# Mutating a minibinder against a Lactococcus iron-sulfur cluster biosynthesis family protein

Target sequence: MRRKNMSITFDEKVSKKIMEMKSDIPTEIVLDIDHTLYDGKELIRQDCCGVTRYRIVLTNKNAIPPVFDTKIESNIGDVFFQKWALMYLDPQIKIRQNGTLIEIAGNGELIAPNIELVDFRK

Starting binder sequence: QSAFLRAALRFVRRLLNLFRGDDDARLFLEHTYDFFRRQLRAGAFDREAVRIIRRLIRFFQREAADQ

Backbone model:
């Protein structure tokens, strides 16, 4: 079985927000699941956070552990992800702003209703 | 709600035995098992758990067809 190409489309508002946060500093985009990515300061929560299982993290390339072993193409650059978790997604997903919330939408379903956008480079 | 989560945990356990030789499937199932355990511990059964149960069923159907 051959895996199909995956893609993420960030809508205009989320794209603009991410690009403004990146500025001139070299930045990688990570779609984190279950708070696997750790910046050395954050207290890791492993209790129930079902609504916020996913988050978008801006970080340095050398701060991305090897468990983020795949990249997903997007309109604003590659997004690091974990290969095992691709089964939770659709081949095309949209990350979009809905009111004040950022959500992940798949093929005919909402994958995540409210995700964080976090900058770990600080 | 706990009855559904316990049934889901048993189902994932069975799938882990069926797919023990497939590393990608094993990782997906192990993380899914852990997620259902966290839901059960928290007394939660929300839209995310339902969505993952549907994905789990689709996973089983796809992997069985590929056998």
């Amino acid at each position: 079985m051959r895996r199909k190409n995956m893609s993420i489309t960030f809508d205009e508002k989320v794209s603009k927000k991410i690009m403004e946060m990146k500025s001139d500093i070299p930045t990688e985009i990570v779609l984190d699941i279950d708070h696997t990515l750790y910046d050395g300061k954050e207290l890791i929560r492993q209790d129930c956070c079902g609504v916020t299982r996913y988050r978008i993290v801006l970080t340095n390339k050398n701060a991305i552990p090897p468990v983020f072993d795949t990249k997903i193409e997007s309109n604003i650059g590659d997004v690091f992800f974990q290969k095992w978790a691709l089964m939770y997604l659709d081949p095309q997903i949209k990350i979009r702003q809905n009111g004040t919330l950022i959500e992940i939408a798949g093929n005919g379903e909402l994958i995540a209703p409210n995700i964080e956008l976090v900058d770990f480079r600080k | 709600q706990s009855a559904f989560l316990r049934a889901a945990l048993r189902f994932v356990r069975r799938l882990l035995n069926l797919f023990r030789g497939d590393d990608d499937a094993r990782l997906f199932l192990e993380h899914t098992y852990d997620f259902f355990r966290r839901q059960l511990r928290a007394g939660a059964f929300d839209r995310e758990a339902v969505r993952i149960i549907r994905r789990l069923i689709r996973f089983f159907q796809r992997e069985a067809a590929d056998q």

The target is an iron-sulfur cluster biosynthesis family protein, or possibly one domain of it, from an unclassified Lactococcus. Its binding site includes a helical patch of Lys83, Trp84, Met87 and Tyr88, with the acidic residues Asp34, Asp90 and Glu109 on nearby loops. The 67-residue binder approaches with its second and third helices.

All structures and binding outcomes here are computed, and none has been checked by experiment. Each variant mutates the working design, meaning the best binder so far, which is initially the starting sequence.

## The near end of helix 3

Which binds the target more strongly, the working design or its Arg51→Met variant?

Result: The working design is predicted to bind more strongly. Arg51, on helix 3, forms a salt bridge with target Glu109 and hydrogen bonds to target Tyr54 and the backbone of Tyr88 and Ile111. Methionine only rests against target Leu110 and Ile111. It offers a long, flexible chain without the charged tip, which is probably what this site needs.

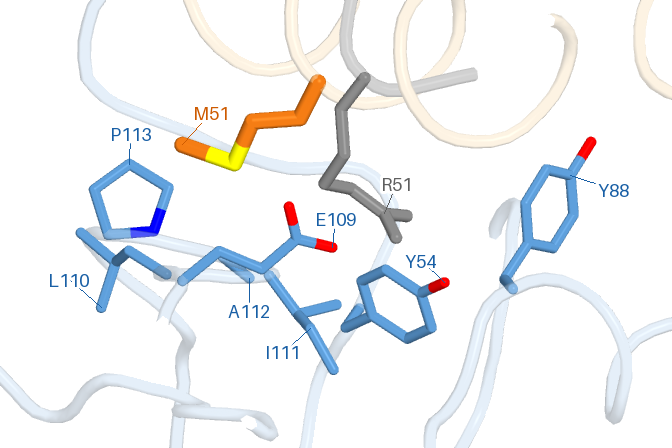
Arg51→Met near target Tyr88, Glu109 and Ile111, with the old side chain in gray, the new one in orange and target residues in blue. In every panel, a dashed line is a polar contact in that particular model; the text goes by what most predictions agree on, which may be fewer bonds.

Is Glu48→Asp bad news for binding?

Result: Yes, predicted binding suffers badly. Neither acid makes much contact from this helix 3 position, but the binder shifts with the shorter one. Its Arg54 loses a salt bridge to target Glu109, and its Arg51 loses a backbone hydrogen bond to target Ile111. The cost seems to be indirect.

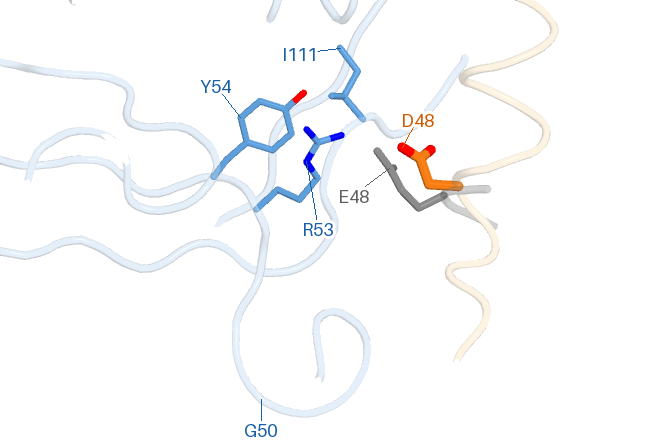
Glu48→Asp beside target Arg53, Tyr54 and Ile111.

## The centre of the interface

How would binding shift if the binder took on Phe35→Lys?

Result: It would probably strengthen, and this variant becomes the working design. Phe35, on helix 2, lies against target Arg53. Lysine instead forms a salt bridge with target Asp34, hydrogen bonds to Thr52 and leans on Tyr88. The binder repositions, and its His31 also bonds to target Asp34, although its Arg38 and Arg54 lose salt bridges. A slender, positive side chain appears to suit this partly polar spot.

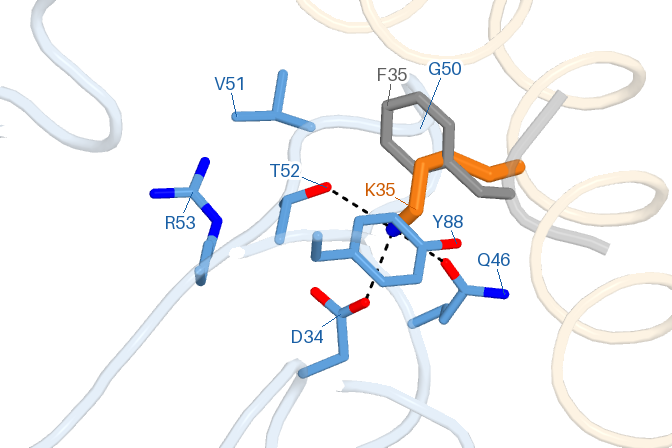
Phe35→Lys among target Asp34, Thr52, Arg53 and Tyr88.

What is the net effect of combining Lys35→Arg with Arg55→Phe?

Result: A large predicted loss. Arginine keeps the charge at 35 but drops lysine's links to target Asp34, Thr52 and Tyr88, touching only Gly50. On helix 3, phenylalanine exchanges salt bridges to target Asp90 and Glu109, along with backbone hydrogen bonds, for contact with Met87. Both positions lose polar partners, so either mutation could be responsible.

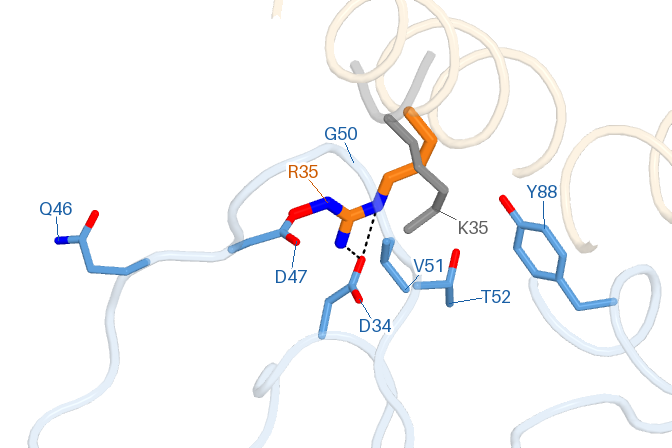
Lys35→Arg with target Asp34, Gly50, Thr52 and Tyr88.

Between the working design and Glu48→His, which binds more strongly?

Result: The working design, by a wide predicted margin. Glu48 now hydrogen bonds to target Thr52 and touches Tyr88. Histidine touches both and bonds to target Tyr54 instead. These contacts do not explain so large a drop, but glutamate has now outdone both a shorter acid and a ring.

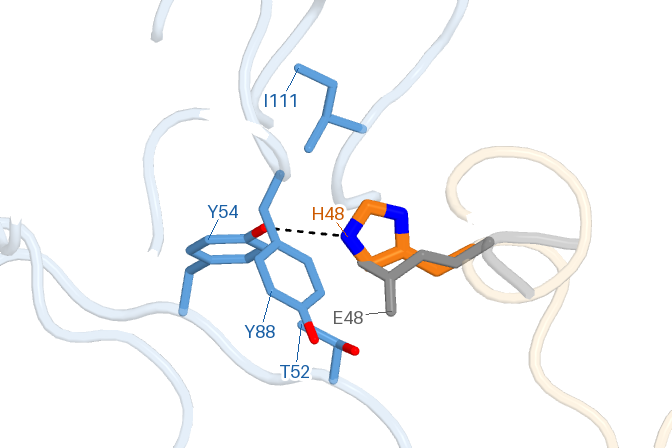
Glu48→His near target Thr52, Tyr54 and Tyr88.

## The target's helical patch and nearby acids

Does Asp24→His spell trouble for binding?

Result: Yes, the model predicts much weaker binding. Asp24, early in helix 2, forms a salt bridge with target Lys83 and lies against Trp84. Histidine loses both and touches target Val67. Removing the acid should ease repulsion from nearby target Asp69, but that apparently does not make up for the lost contacts.

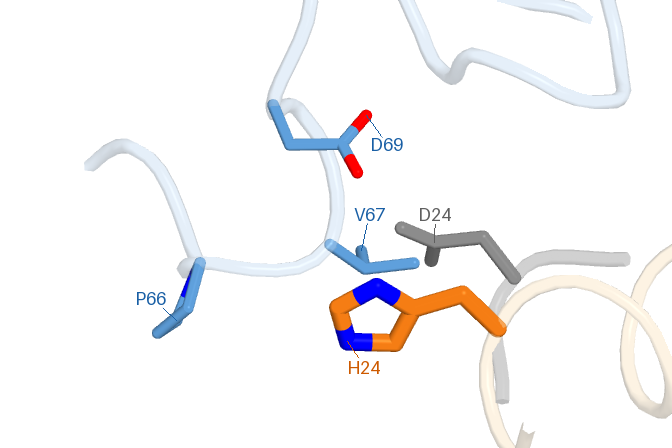
Asp24→His near target Pro66, Val67 and Asp69, with the old binder laid onto the new pose.

What would happen to binding with Thr32→Asp, Arg51→Met and Phe59→Trp together?

Result: It would likely weaken sharply. The prediction cannot place this variant reliably, so its contacts are unknown. In the working design, Thr32 on helix 2 hydrogen bonds to target Tyr88, Arg51 pairs with target Glu109, and Phe59 on helix 3 touches target Met1. Methionine at 51 has already fared poorly alone, but the blame here cannot be apportioned.

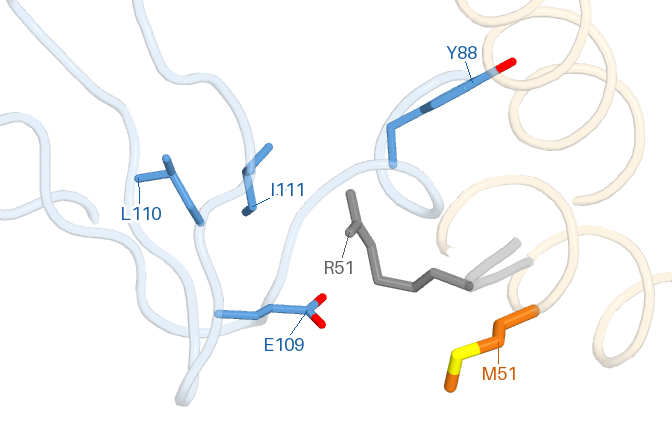
Arg51→Met near target Tyr88, Glu109 and Ile111, with the variant laid onto the earlier design's pose.

Where does binding end up after Asp24→Met and Phe28→Trp?

Result: Far lower, by prediction. Methionine still lies against target Lys83 and Trp84 but cannot form the salt bridge. On helix 2, tryptophan meets the same target residues as Phe28, namely Trp84, Met87 and Tyr88, while binder Lys35 and Glu48 lose touch with Tyr88. The missing charge, the bulkier ring or both may be at fault.

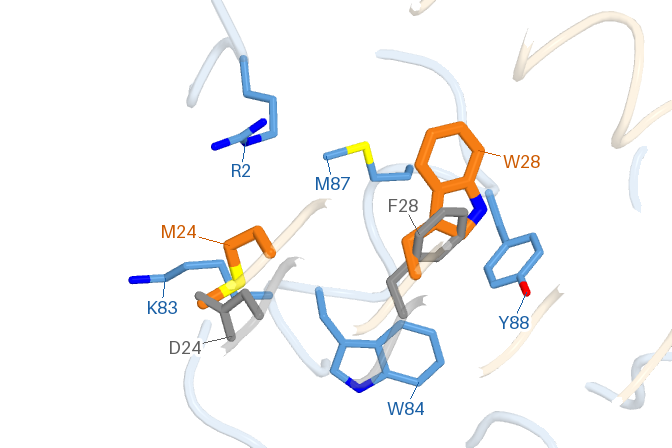
Phe28→Trp and Asp24→Met against target Lys83, Trp84, Met87 and Tyr88.

Rank Leu27→Arg plus Arg55→Lys against the working design: which binds more strongly?

Result: The variant appears stronger in the model, and both mutations are carried forward. Arg27, on helix 2, lies against target Trp84 as leucine did. Lys55 keeps the backbone hydrogen bonds and the salt bridge to target Asp90 but lets go of Glu109. Binder Arg54 now pairs with that glutamate, and Arg51 adds a bridge to target Asp90. The positive charges may be better shared between the two acids, though neither mutation is tested alone.

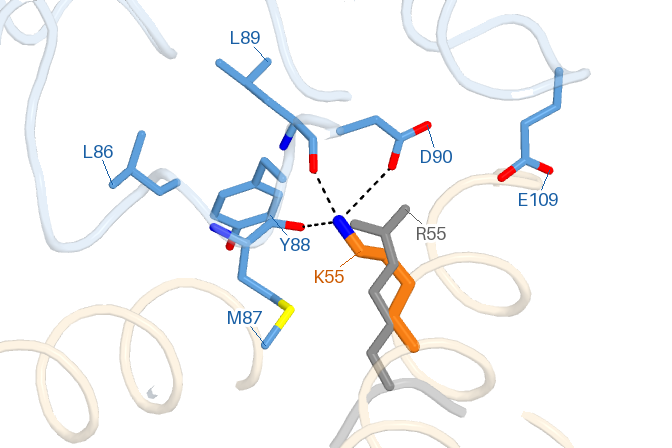
Arg55→Lys with target Met87, Leu89, Asp90 and Glu109.

Is the trio of Asp24→Thr, Ala44→Ile and Arg51→Met bad news?

Result: Yes, computed binding falls. Threonine preserves contact with target Lys83 and Trp84, and Ile44, in a binder loop, settles against target Cys49, which alanine only grazes. Met51, however, gives up salt bridges to target Asp90 and Glu109 and a hydrogen bond to the Tyr88 backbone. That loss is a plausible cause, given the earlier single mutation.

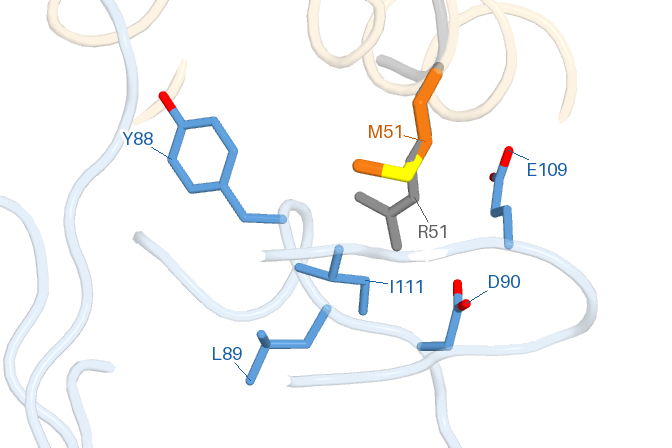
Arg51→Met beside target Tyr88, Asp90, Glu109 and Ile111.

## Along helices 2 and 3

How would binding respond to Val12→Ile, Gln39→Lys and Phe59→Leu?

Result: It is predicted to strengthen, so all three join the working design. Position 12, on helix 1, has no lasting target contact with either residue. Lys39, on helix 2, hydrogen bonds to the backbone of target Gly50, just as glutamine does. Leu59 reaches target Met87, whereas Phe59 by now has no consistent partner. Binder Arg38 and Glu48 also gain hydrogen bonds to the backbone of target Gln46 and Thr52, respectively. Nonpolar packing and a closer fit to that loop may both help, but no one mutation can claim the gain.

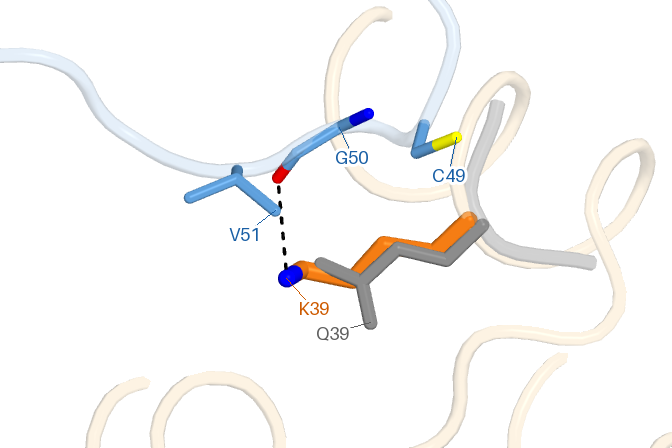
Gln39→Lys beside target Cys49, Gly50 and Val51.

What do Phe28→Leu, Arg38→Glu and Lys39→Gln add up to?

Result: A large net loss in predicted binding. Leu28 retains phenylalanine's partners with a smaller surface, and Gln39 retains the bond to target Gly50. Glu38, on helix 2, leaves target Gln46 for Cys49 and Gly50, and binder His31 and Asp34 lose their hydrogen bonds to Gln46 too. That network's collapse may matter, as may the missing aromatic ring.

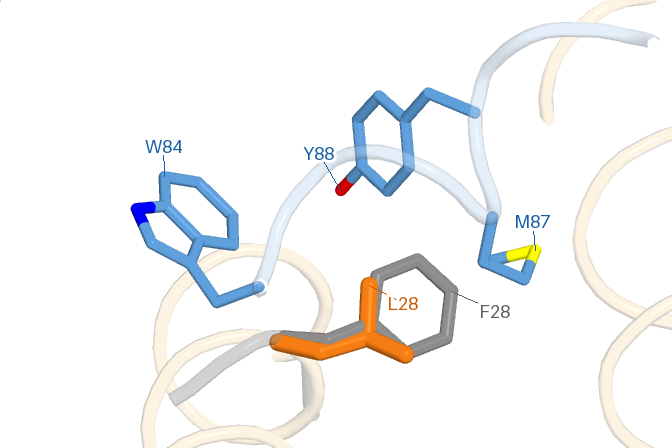
Phe28→Leu against target Trp84, Met87 and Tyr88.

Which holds the target more tightly, the working design or a variant with Arg51→Val and Lys55→Glu?

Result: The working design is expected to hold more tightly. Valine only brushes target Glu109, giving up arginine's salt bridges to it and to Asp90. Glu55 replaces an attraction to target Asp90 with a like charge. Both changes run against the acidity of this patch, which probably accounts for the decline.

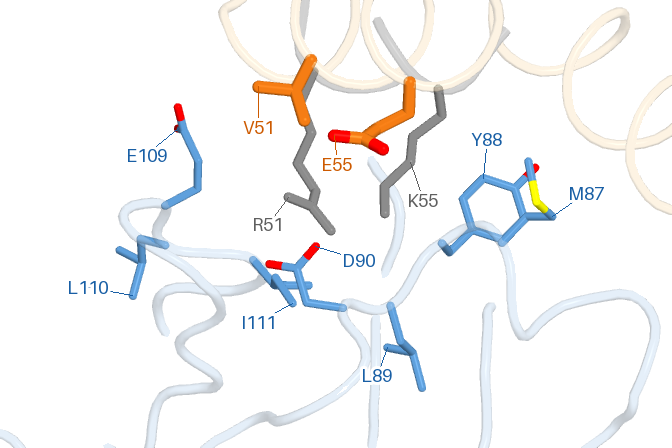
Arg51→Val and Lys55→Glu facing target Asp90 and Glu109.

Would Phe28→Met, Thr32→Ala and Lys35→Tyr hurt binding?

Result: Yes, severely, according to the prediction. Met28 stays on target Trp84 and Met87 but leaves Tyr88, and Ala32 has no hydroxyl to bond with that tyrosine. Tyr35 touches target Tyr88 but loses lysine's polar links to Asp34, Gln46 and Thr52. The binder shifts, perhaps because several central anchors change at once.

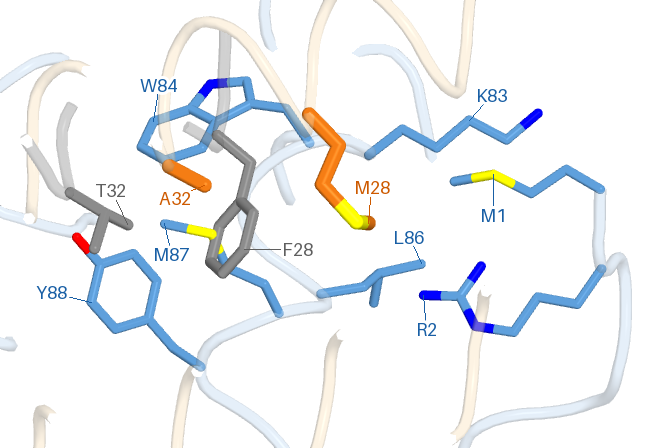
Phe28→Met and Thr32→Ala near target Trp84, Leu86, Met87 and Tyr88.

How would binding change with Arg27→Glu, Phe28→Ile and Asp46→Asn?

Result: It would likely be much weaker. Glu27 still lies on target Trp84, and binder loop position 46 hardly meets target Val51 with either residue. Ile28 no longer reaches target Tyr88, and binder Asp24 comes away from target Lys83 and Trp84. This end of helix 2 seems less well seated, though the three effects cannot be separated.

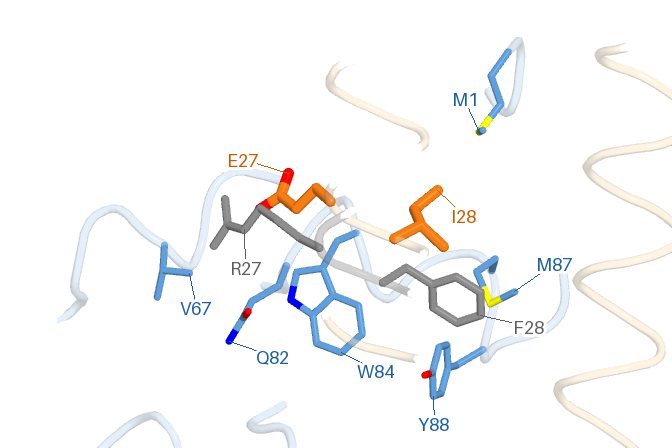
Phe28→Ile and Arg27→Glu by target Trp84, Met87 and Tyr88.

What is the net effect of Arg54→Lys?

Result: Essentially none is predicted, and the working design keeps arginine. Arg54, on helix 3, forms a salt bridge with target Glu109, while lysine finds no regular partner. The bridge appears dispensable, perhaps because binder Arg51 also pairs with that glutamate.

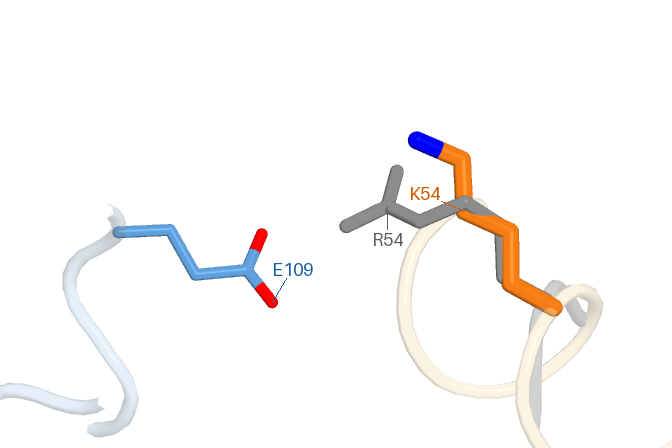
Arg54→Lys near target Glu109.

Set Arg38→Tyr, Ala42→Gln and Ile52→Val against the working design: which comes out stronger?

Result: The working design has the stronger computed binding. Tyr38 lies on target Cys49 and Gly50, abandoning arginine's hydrogen bond to the Gln46 backbone. Gln42, on helix 2, loses alanine's contact with target Cys49, while Val52, on helix 3, still touches target Tyr88. A poorer fit to the loop is one possible explanation.

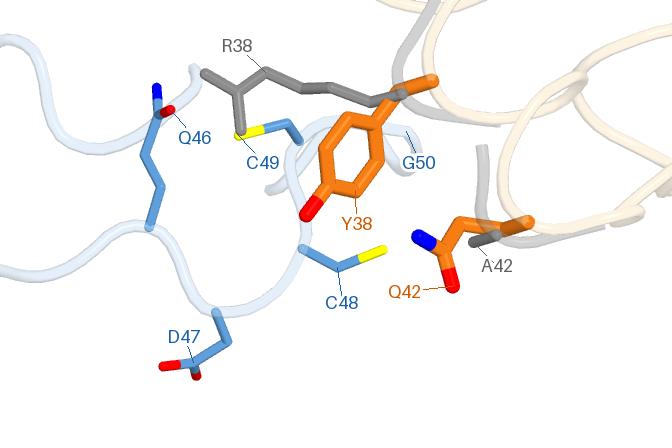
Arg38→Tyr and Ala42→Gln along the target loop from Gln46 to Gly50.

Is Thr32→His a setback for binding?

Result: Yes, a large one in the prediction. Histidine keeps a hydrogen bond to target Tyr88 and adds packing against it, yet neighbouring binder His31 loses its hold on target Gln46. The ring may be too bulky here, so that extra local contact comes at the expense of the surrounding fit.

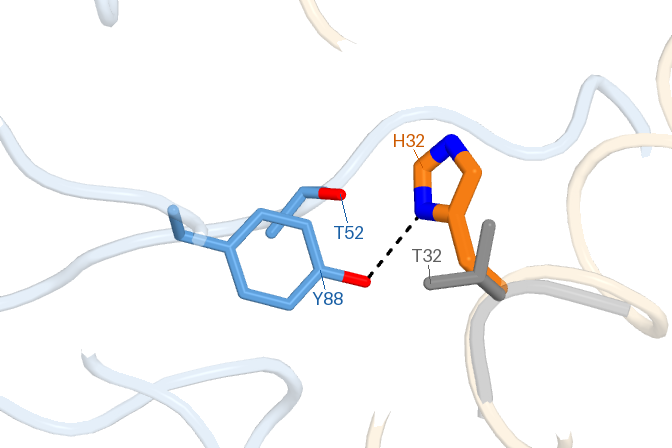
Thr32→His beside target Thr52 and Tyr88.

Which way would binding move with Phe28→Trp, Arg38→Glu and Lys39→Asn?

Result: It would likely weaken. Trp28 keeps phenylalanine's three partners, but Glu38 again leaves target Gln46, and the shorter Asn39 loses the hydrogen bond to target Gly50. Binder His31 also loses its backbone bond to Gln46. A looser grip on this loop may contribute, although the larger ring cannot be ruled out.

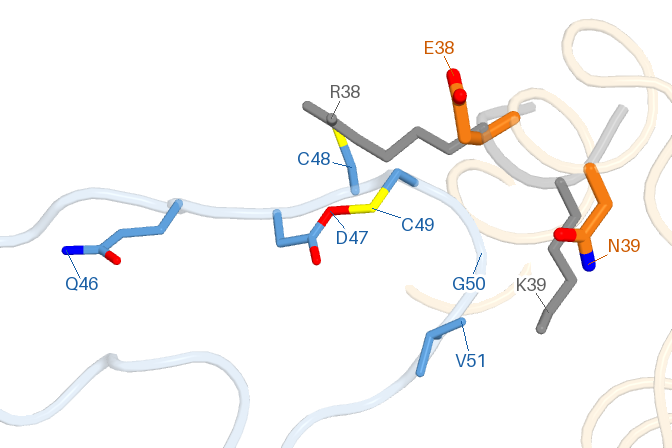
Arg38→Glu and Lys39→Asn beside target Gln46, Cys49 and Gly50.

## What the target wants from a binder

The best design carries Val12→Ile, Leu27→Arg, Phe35→Lys, Gln39→Lys, Arg55→Lys and Phe59→Leu. It is predicted to bind far better than the starting binder, with a confidently modelled interface.

Final binder sequence: QSAFLRAALRFIRRLLNLFRGDDDARRFLEHTYDKFRRKLRAGAFDREAVRIIRKLIRLFQREAADQ

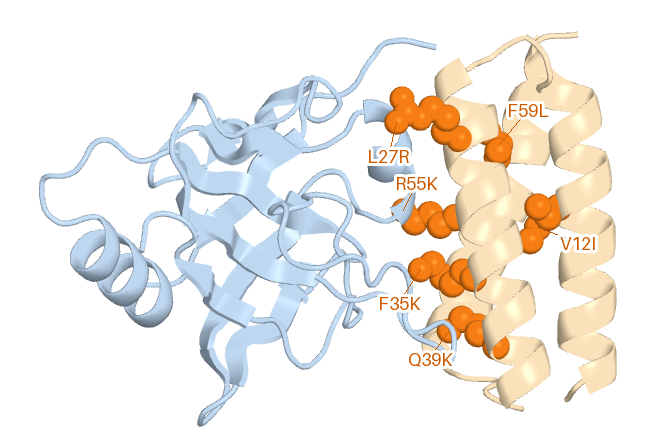
The final complex, with the target in pale blue, the binder in pale orange and side chains that differ from the start as orange spheres.

At the centre, the predictions favor lysine at binder position 35, where it reaches target Asp34, Gln46 and Thr52. It is the only mutation that improves predicted binding when made alone. Facing target Asp90 and Glu109, they favor positive side chains, Arg51 and Lys55, while position 54 accepts arginine or lysine.

Against the target's Trp84, Met87 and Tyr88, the favored binder presents Phe28, supported by Arg27, Ile52 and Leu59. Every variant replacing Phe28 ranks lower, though each carries other mutations too. Nearby, the predictions prefer Asp24 opposite target Lys83 and a small hydrogen-bonding Thr32 beside target Tyr88. Along the target loop from Gln46 to Thr52, they favor a polar network of binder His31, Arg38, Lys39 and Glu48.

The changes to avoid, on these predictions, are swapping the charges at 51 and 55 for nonpolar or acidic groups, removing the acid at 24, putting a ring at 32, and replacing Glu48 with aspartate or histidine. Keeping a charge or gaining a contact is not enough if the neighbouring residues lose their partners.